# Designing a nanobody against a MaoC-like protein

The target is a MaoC-like domain-containing protein from Enterobacterales.

Target sequence: MTPLHYELSDARRWAAFSGDYNPVHFDERWVRAQGGEGLSVHGMRALLDVKRFISPAEAPSPWLKCTVRLRRPLRCNTTYSLMRDAGRRVAATVAELPAGQPCISCQIMPETVFPTSANASQSTLDSTAFMRLQQAFTPLLPDAQRWHFLDALLFRHLIQDDALLRQEAIAALLPQRINMETLFVRFPVVQTHQEVVFDRGLLANWSPHAPAESLIVETLPALVVGDLRQGAIVRIASRTRYQNHAISNAVTLKIGPTTAQ

Starting nanobody, numbered sequentially along the chain: QVQLQESGGGLVQAGGSLRLSCAASGRPSSPIIMGWFRQAPGTEREFVAAIFATFEDKYYADSVKGRFTISIDKAKNTVYLQMNSLKPEDTAVYYCAAIITDVSNEPKLYWGQGTQVTVSS

Co-folded model of the target and the binder:
Amino acid sequence: MTPLHYELSDARRWAAFSGDYNPVHFDERWVRAQGGEGLSVHGMRALLDVKRFISPAEAPSPWLKCTVRLRRPLRCNTTYSLMRDAGRRVAATVAELPAGQPCISCQIMPETVFPTSANASQSTLDSTAFMRLQQAFTPLLPDAQRWHFLDALLFRHLIQDDALLRQEAIAALLPQRINMETLFVRFPVVQTHQEVVFDRGLLANWSPHAPAESLIVETLPALVVGDLRQGAIVRIASRTRYQNHAISNAVTLKIGPTTAQ
Amino acid sequence: QVQLQESGGGLVQAGGSLRLSCAASGRPSSPIIMGWFRQAPGTEREFVAAIFATFEDKYYADSVKGRFTISIDKAKNTVYLQMNSLKPEDTAVYYCAAIITDVSNEPKLYWGQGTQVTVSS
Repeated sequence: MTPLHYELSDARRWAAFSGDYNPVHFDERWVRAQGGEGLSVHGMRALLDVKRFISPAEAPSPWLKCTVRLRRPLRCNTTYSLMRDAGRRVAATVAELPAGQPCISCQIMPETVFPTSANASQSTLDSTAFMRLQQAFTPLLPDAQRWHFLDALLFRHLIQDDALLRQEAIAALLPQRINMETLFVRFPVVQTHQEVVFDRGLLANWSPHAPAESLIVETLPALVVGDLRQGAIVRIASRTRYQNHAISNAVTLKIGPTTAQ
Repeated sequence: QVQLQESGGGLVQAGGSLRLSCAASGRPSSPIIMGWFRQAPGTEREFVAAIFATFEDKYYADSVKGRFTISIDKAKNTVYLQMNSLKPEDTAVYYCAAIITDVSNEPKLYWGQGTQVTVSS
């Protein structure tokens, strides 16, 4: 059993990398106004430790798939247990202590295919931005593998990509044209699932001195099921290559009706 | 090309039960999310329930919680909706929806054609 415990400083450090300043992680008054009990930990901040915990050093399959279920948010200043699932080195559960309900389930499995799309859009992350993000990421997870950094980078890309909100499926969901910052403030947005598919070559250690390069980041068409009244399920995804090794990151969000009236 | 087909609808008395099925055909590879929506005359289509294939996490609309149960057979690319304690307000056409990876490894959203459920008072 490995204890997990996150404080506001962890939220600030993750936000500096990711740009995720959602008030649910920072503003206790805002949280209480929404009926909450206290600040929530960024799901992705906790997932850095969970993913590192279950990552193998090597794999016989050319592709790996990491699947994540975020069942309940972790609370700031509260201790949780991280434990491998029984008989499974590459699967783990995070639960509240003592004897609490599961909050996070995460597993890594072999995979035979890499996701495609005929309609992906492209953007470029230049090498200067790459180096800046690499430097910001290093203190978050000092013993990272390459896929840990690229996973976080792709997640950052998705939550900052205002063009995603202009895609027909998402634009039809929202009552007005907004940006990502407004979405996270005015709507209850919860990450529920994640799927990361990556080349086994990305199990190699990440170095703060790893060669920088310009990345082509592809954003796949969003898939939306439902509407805001009952809670929409939104699947967004991006992918990239680093030194010819591919990785994709698909995030499932649940988005409810506006909380501000 | 993937196609979704619903079955199991019909006429039932209030308080009764029905079980809906939705099977994917046309060479699906693997399901990601499968679920149910409904539309009564003169209303917009509304969410009923969804299940995520990984971990089989289940989501329900508030109006059906405790009465409806969603389940999945991943090997058959089939989702089920067990509907208990049915009310006249549950009368609608029920549509299956799914995000499924096809043989090209591309995840896509598919919709079924619907099955009528009628609950008499």

All structures and binding effects here are predicted by computation, and none has been measured.

## 1. F55S

The binder's F55, in CDR2, lies against target strand residues T67, V68, R69, S105 and Q107. What happens with serine there?

Computed binding drops sharply, so the starting sequence remains the working design. The complex cannot be modelled reliably, which leaves the new contacts unknown. Serine is probably too small and polar to cover this surface.

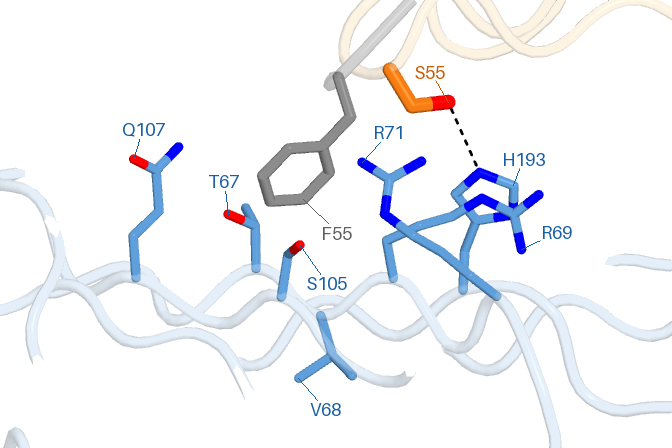
F55S near target T67, R69 and Q107, with the old side chain gray, the new one orange and target residues blue. Dashes in these pictures mark polar contacts in a single prediction; the text follows the consensus of the predictions, so the two can differ.

## 2. P107M

The binder's P107, in CDR3, only grazes target T116, L223 and R235. How does methionine compare?

This design is expected to be a much weaker binder and is set aside. Methionine rests against target P115 and R235, but its length may crowd the loop.

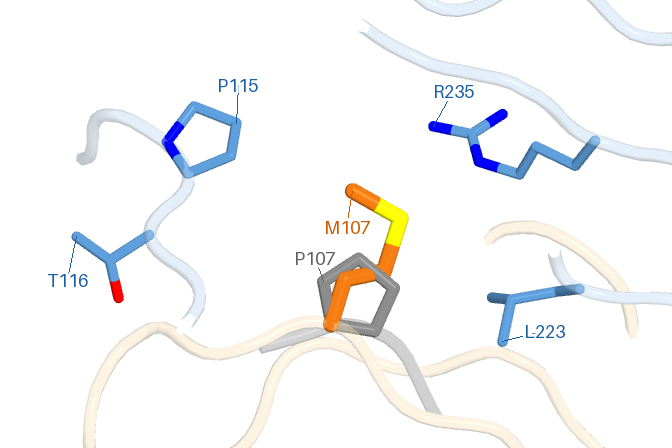
P107M with target P115, T116, L223 and R235.

## 3. S29H

In CDR1, the binder's S29 has no lasting contact with the target. What does histidine do here?

Computed binding goes up, and S29H enters the working design. Histidine brushes target E111 and T112, while binder Y59 leaves target K254. The longer polar side chain may help by reaching the target loop, though such light contact explains little.

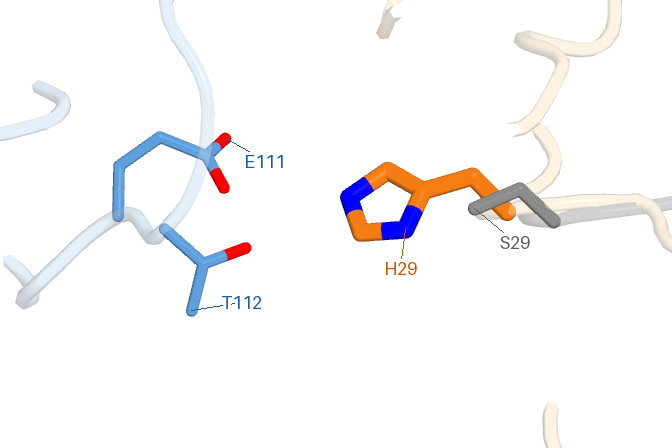
S29H beside target E111 and T112.

## 4. F52I

The binder's F52, in CDR2, sits against target H193, I233 and T252. What follows from replacing its ring with isoleucine?

The edit is predicted to destabilize the complex and is dropped. Isoleucine retains only H193. Binder T54 gains a hydrogen bond to target E195, but binder Y59 loses one to target R69. Reduced coverage may contribute, although neighboring contacts shift too.

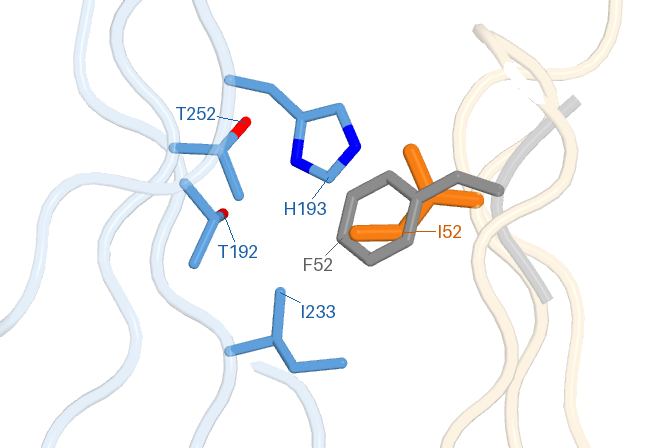
F52I among target H193, I233 and T252.

## 5. L109V

The binder's L109, in CDR3, leans on target V225. How does the shorter valine fare?

The design is predicted to bind far more weakly, so leucine stays. Valine touches both target L223 and V225, while binder D57 stops packing against target H193. These contacts hardly explain so large a loss, but branching next to the backbone may fit poorly.

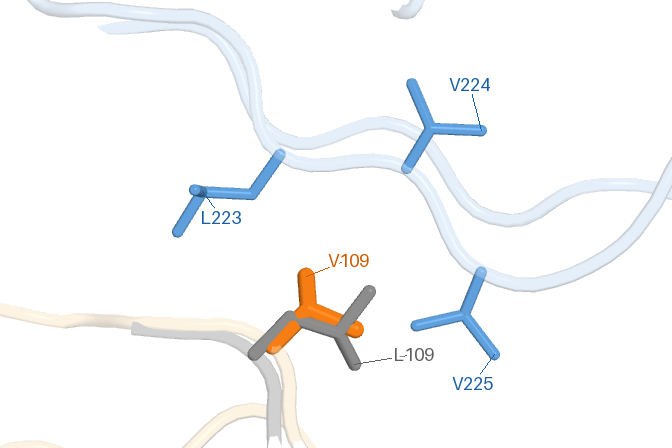
L109V facing target L223, V224 and V225.

## 6. P107M

With S29H present, the binder's P107 nestles against target L223 and R235. What does methionine do in this setting?

Computed binding again falls steeply, and the edit is discarded. Methionine keeps both partners, but contacts rearrange elsewhere: binder F47, for example, no longer packs against target Q230. The added bulk may shift how the nanobody sits.

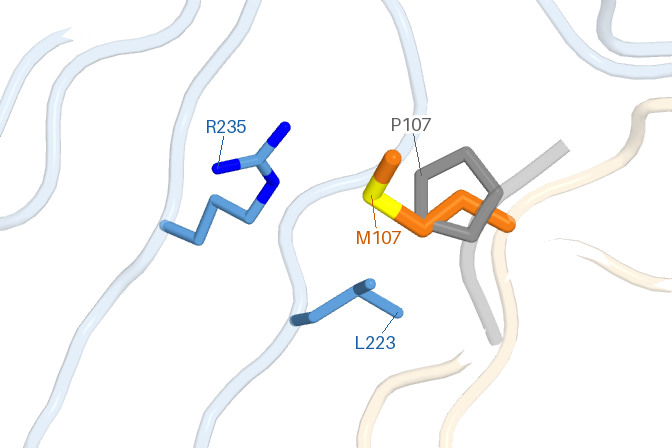
P107M between target L223 and R235.

## 7. P107A

What if the same binder proline, against target L223 and R235, becomes alanine?

This edit is predicted to stabilize the complex, and the working design becomes S29H/P107A. Alanine only skims those residues, so extra contact is an unlikely explanation. A small side chain without proline's backbone constraint may let CDR3 settle more comfortably.

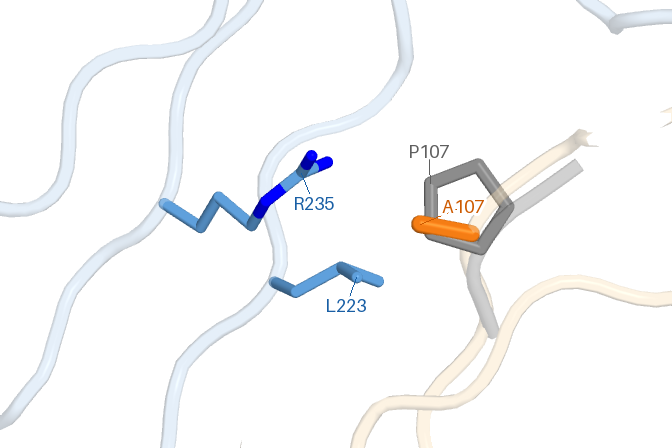
P107A with target L223 and R235.

## 8. F55M

The binder's F55 now covers target T67, V68, R69, S105, C106 and Q107. How does a flexible hydrophobic side chain compare?

A much weaker binder is expected, and phenylalanine stays. Methionine holds target S105 through Q107 but loses T67 through R69. Spanning both strands seems to take a broad, flat ring.

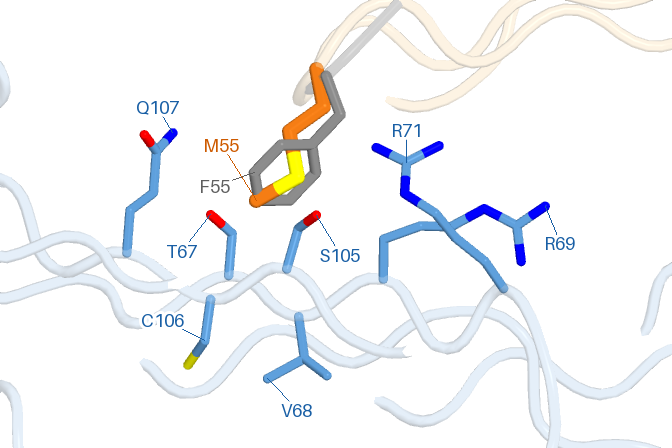
F55M over target T67 to R69 and S105 to Q107.

## 9. N105G

The binder's N105, in CDR3, hydrogen-bonds to the backbone of target V113 and contacts V113 and P115. What happens without its side chain?

The design is predicted to bind more tightly, making S29H/P107A/N105G the working design. Glycine forms a backbone-to-backbone hydrogen bond with target T116, and binder I32 meets target R235. Asparagine made that bond in some earlier models, so glycine may simply ease the pairing.

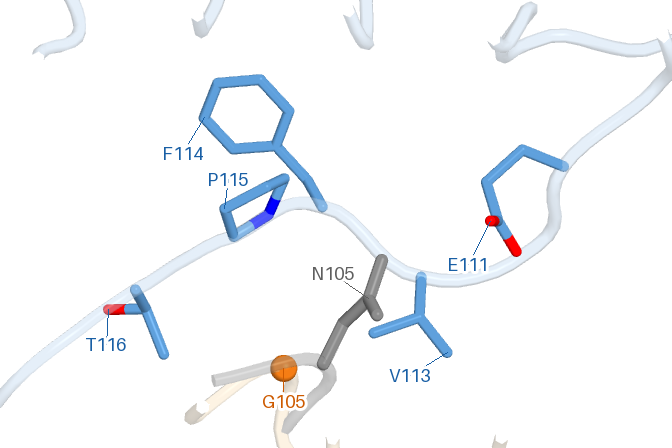
N105G along target V113, P115 and T116.

## 10. S104R

The binder's S104, in CDR3, has only glancing contact with target V113, F114 and T116. Does a long, positive side chain change anything?

Computed binding holds about level, and serine stays. Arginine is just as loosely engaged, suggesting that the side chain points toward solvent.

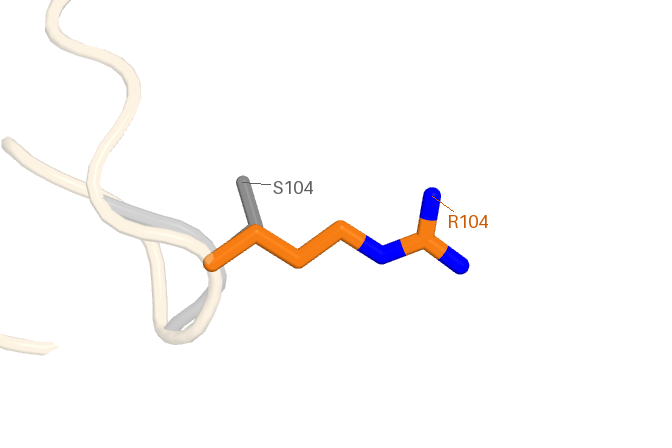
S104R, with no target residue near enough to draw.

## 11. F52I

In the current working design, the binder's F52 touches target H193 and T252. How does isoleucine fare here?

Predicted binding is essentially unchanged, and the edit is not kept. Isoleucine again holds only H193, but binder I33 and Y59 pick up target I233, perhaps offsetting losses that include the salt bridge from binder E44 to target R229. An edit's cost evidently can depend on the surrounding sequence.

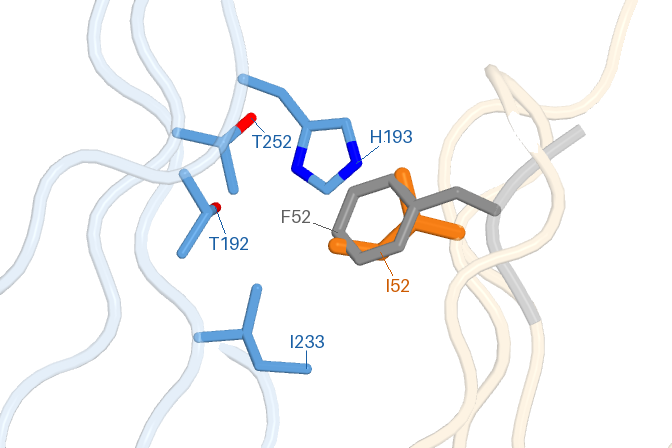
F52I near target H193, I233 and T252.

## 12. F52W

What about a larger ring in place of the binder's F52, against target H193 and T252?

The design is expected to bind about as well, so F52 remains. Tryptophan preserves both contacts, while binder D57 loses its hydrogen bond to target H193. The site appears to accept extra bulk without rewarding it.

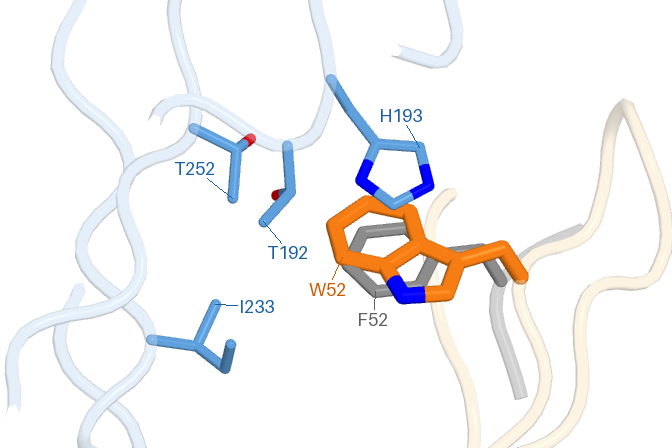
F52W against target H193 and T252.

## 13. L109Y

The binder's L109 still rests on target V225. What effect does tyrosine have?

Computed binding goes down, and leucine is retained. Tyrosine trades V225 for target L223 and V224, hydrogen-bonding to the V224 backbone. Binder F47 and Y59 lose hydrogen bonds to target Q230 and R69, so accommodating the ring may disturb the wider interface.

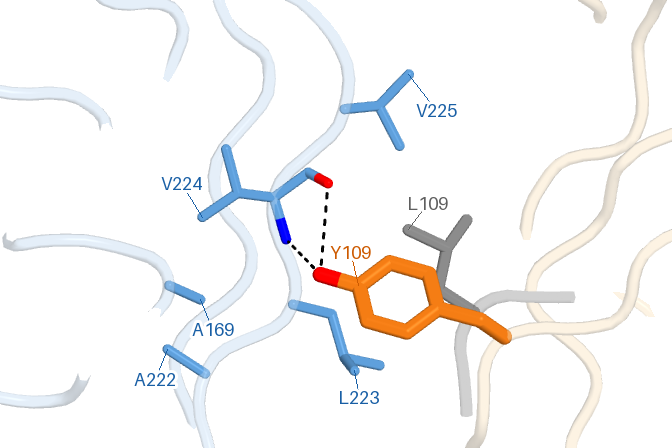
L109Y beside target L223, V224 and V225.

## 14. S104Y

How does an aromatic ring compare with the binder's S104, which skims target V113, F114 and T116?

Predicted binding scarcely moves, and the working design stands. Like arginine, tyrosine finds no firm contact, consistent with an exposed position.

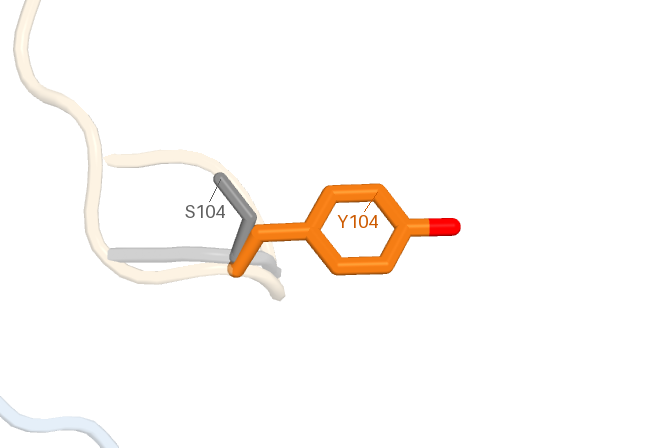
S104Y, with no target residue within drawing range.

## 15. V103L

The binder's V103, in CDR3, just brushes target V113. Does leucine's extra length matter?

Computed binding stays much the same, so valine remains. Leucine also only grazes V113 and probably buries little additional surface.

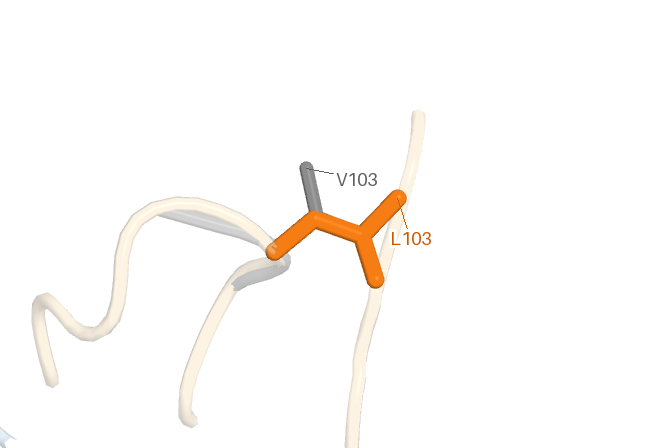
V103L, with no target residue close enough to show.

## 16. L109H

What does histidine do in place of the binder's L109, against target V225?

The design is predicted to bind more weakly and is passed over. Histidine contacts target L223, V224 and V225 and hydrogen-bonds to the V224 backbone. A polar ring may suit this nonpolar strand poorly, though valine's result suggests that leucine's shape matters as well.

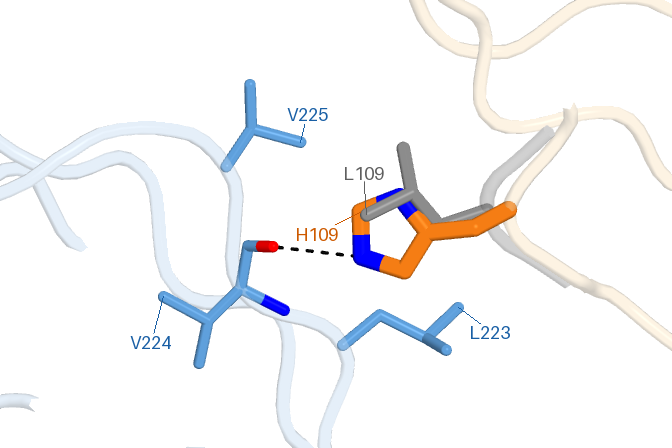
L109H along target L223, V224 and V225.

## 17. F55W

The binder's F55 bridges target T67 through R69 and S105 through Q107. How does tryptophan fare there?

Predicted binding is about equal, and phenylalanine stays. Tryptophan covers the same residues, supporting the idea that an aromatic face is what counts.

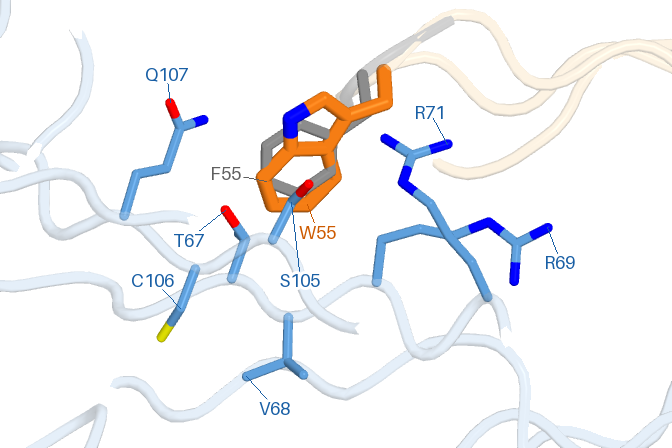
F55W across target T67 to R69 and S105 to Q107.

## What this target wants from a binder

The best design is S29H/P107A/N105G. It is predicted to bind far more tightly than the starting nanobody, and its interface is modelled with confidence.

Final sequence: QVQLQESGGGLVQAGGSLRLSCAASGRPHSPIIMGWFRQAPGTEREFVAAIFATFEDKYYADSVKGRFTISIDKAKNTVYLQMNSLKPEDTAVYYCAAIITDVSGEAKLYWGQGTQVTVSS

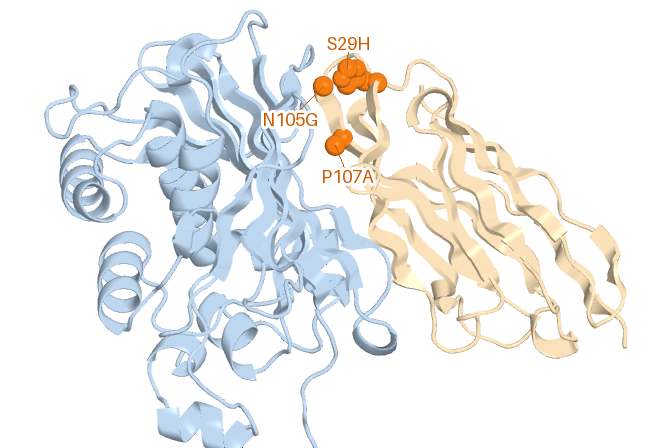
The final complex, with the target pale blue, the binder pale orange and the side chains changed from the start as orange spheres.

The predictions favor an aromatic ring at binder position 55, spanning the target's strands, and leucine at binder position 109, against target V225. Binder position 52, beside target H193, is more forgiving: tryptophan matches phenylalanine, and isoleucine does so in one of two settings.

In CDR3, they favor small residues: glycine at 105, paired with the backbone of target T116, and alanine at 107. In CDR1 they favor histidine at 29, which in the final model hydrogen-bonds to target E111 and touches V113. The edits tried at binder positions 103 and 104 make little difference.

Other modelled contacts are untested by edits. Binder D57 forms salt bridges with target R69 and R71, and binder Y59 hydrogen-bonds to R69. In the binder's framework, F37 lies on target V225 and G226, and E44 pairs with target R229.

The predictions argue against serine or methionine at binder position 55, methionine at 107, and valine, tyrosine or histidine at 109, even where these add contacts.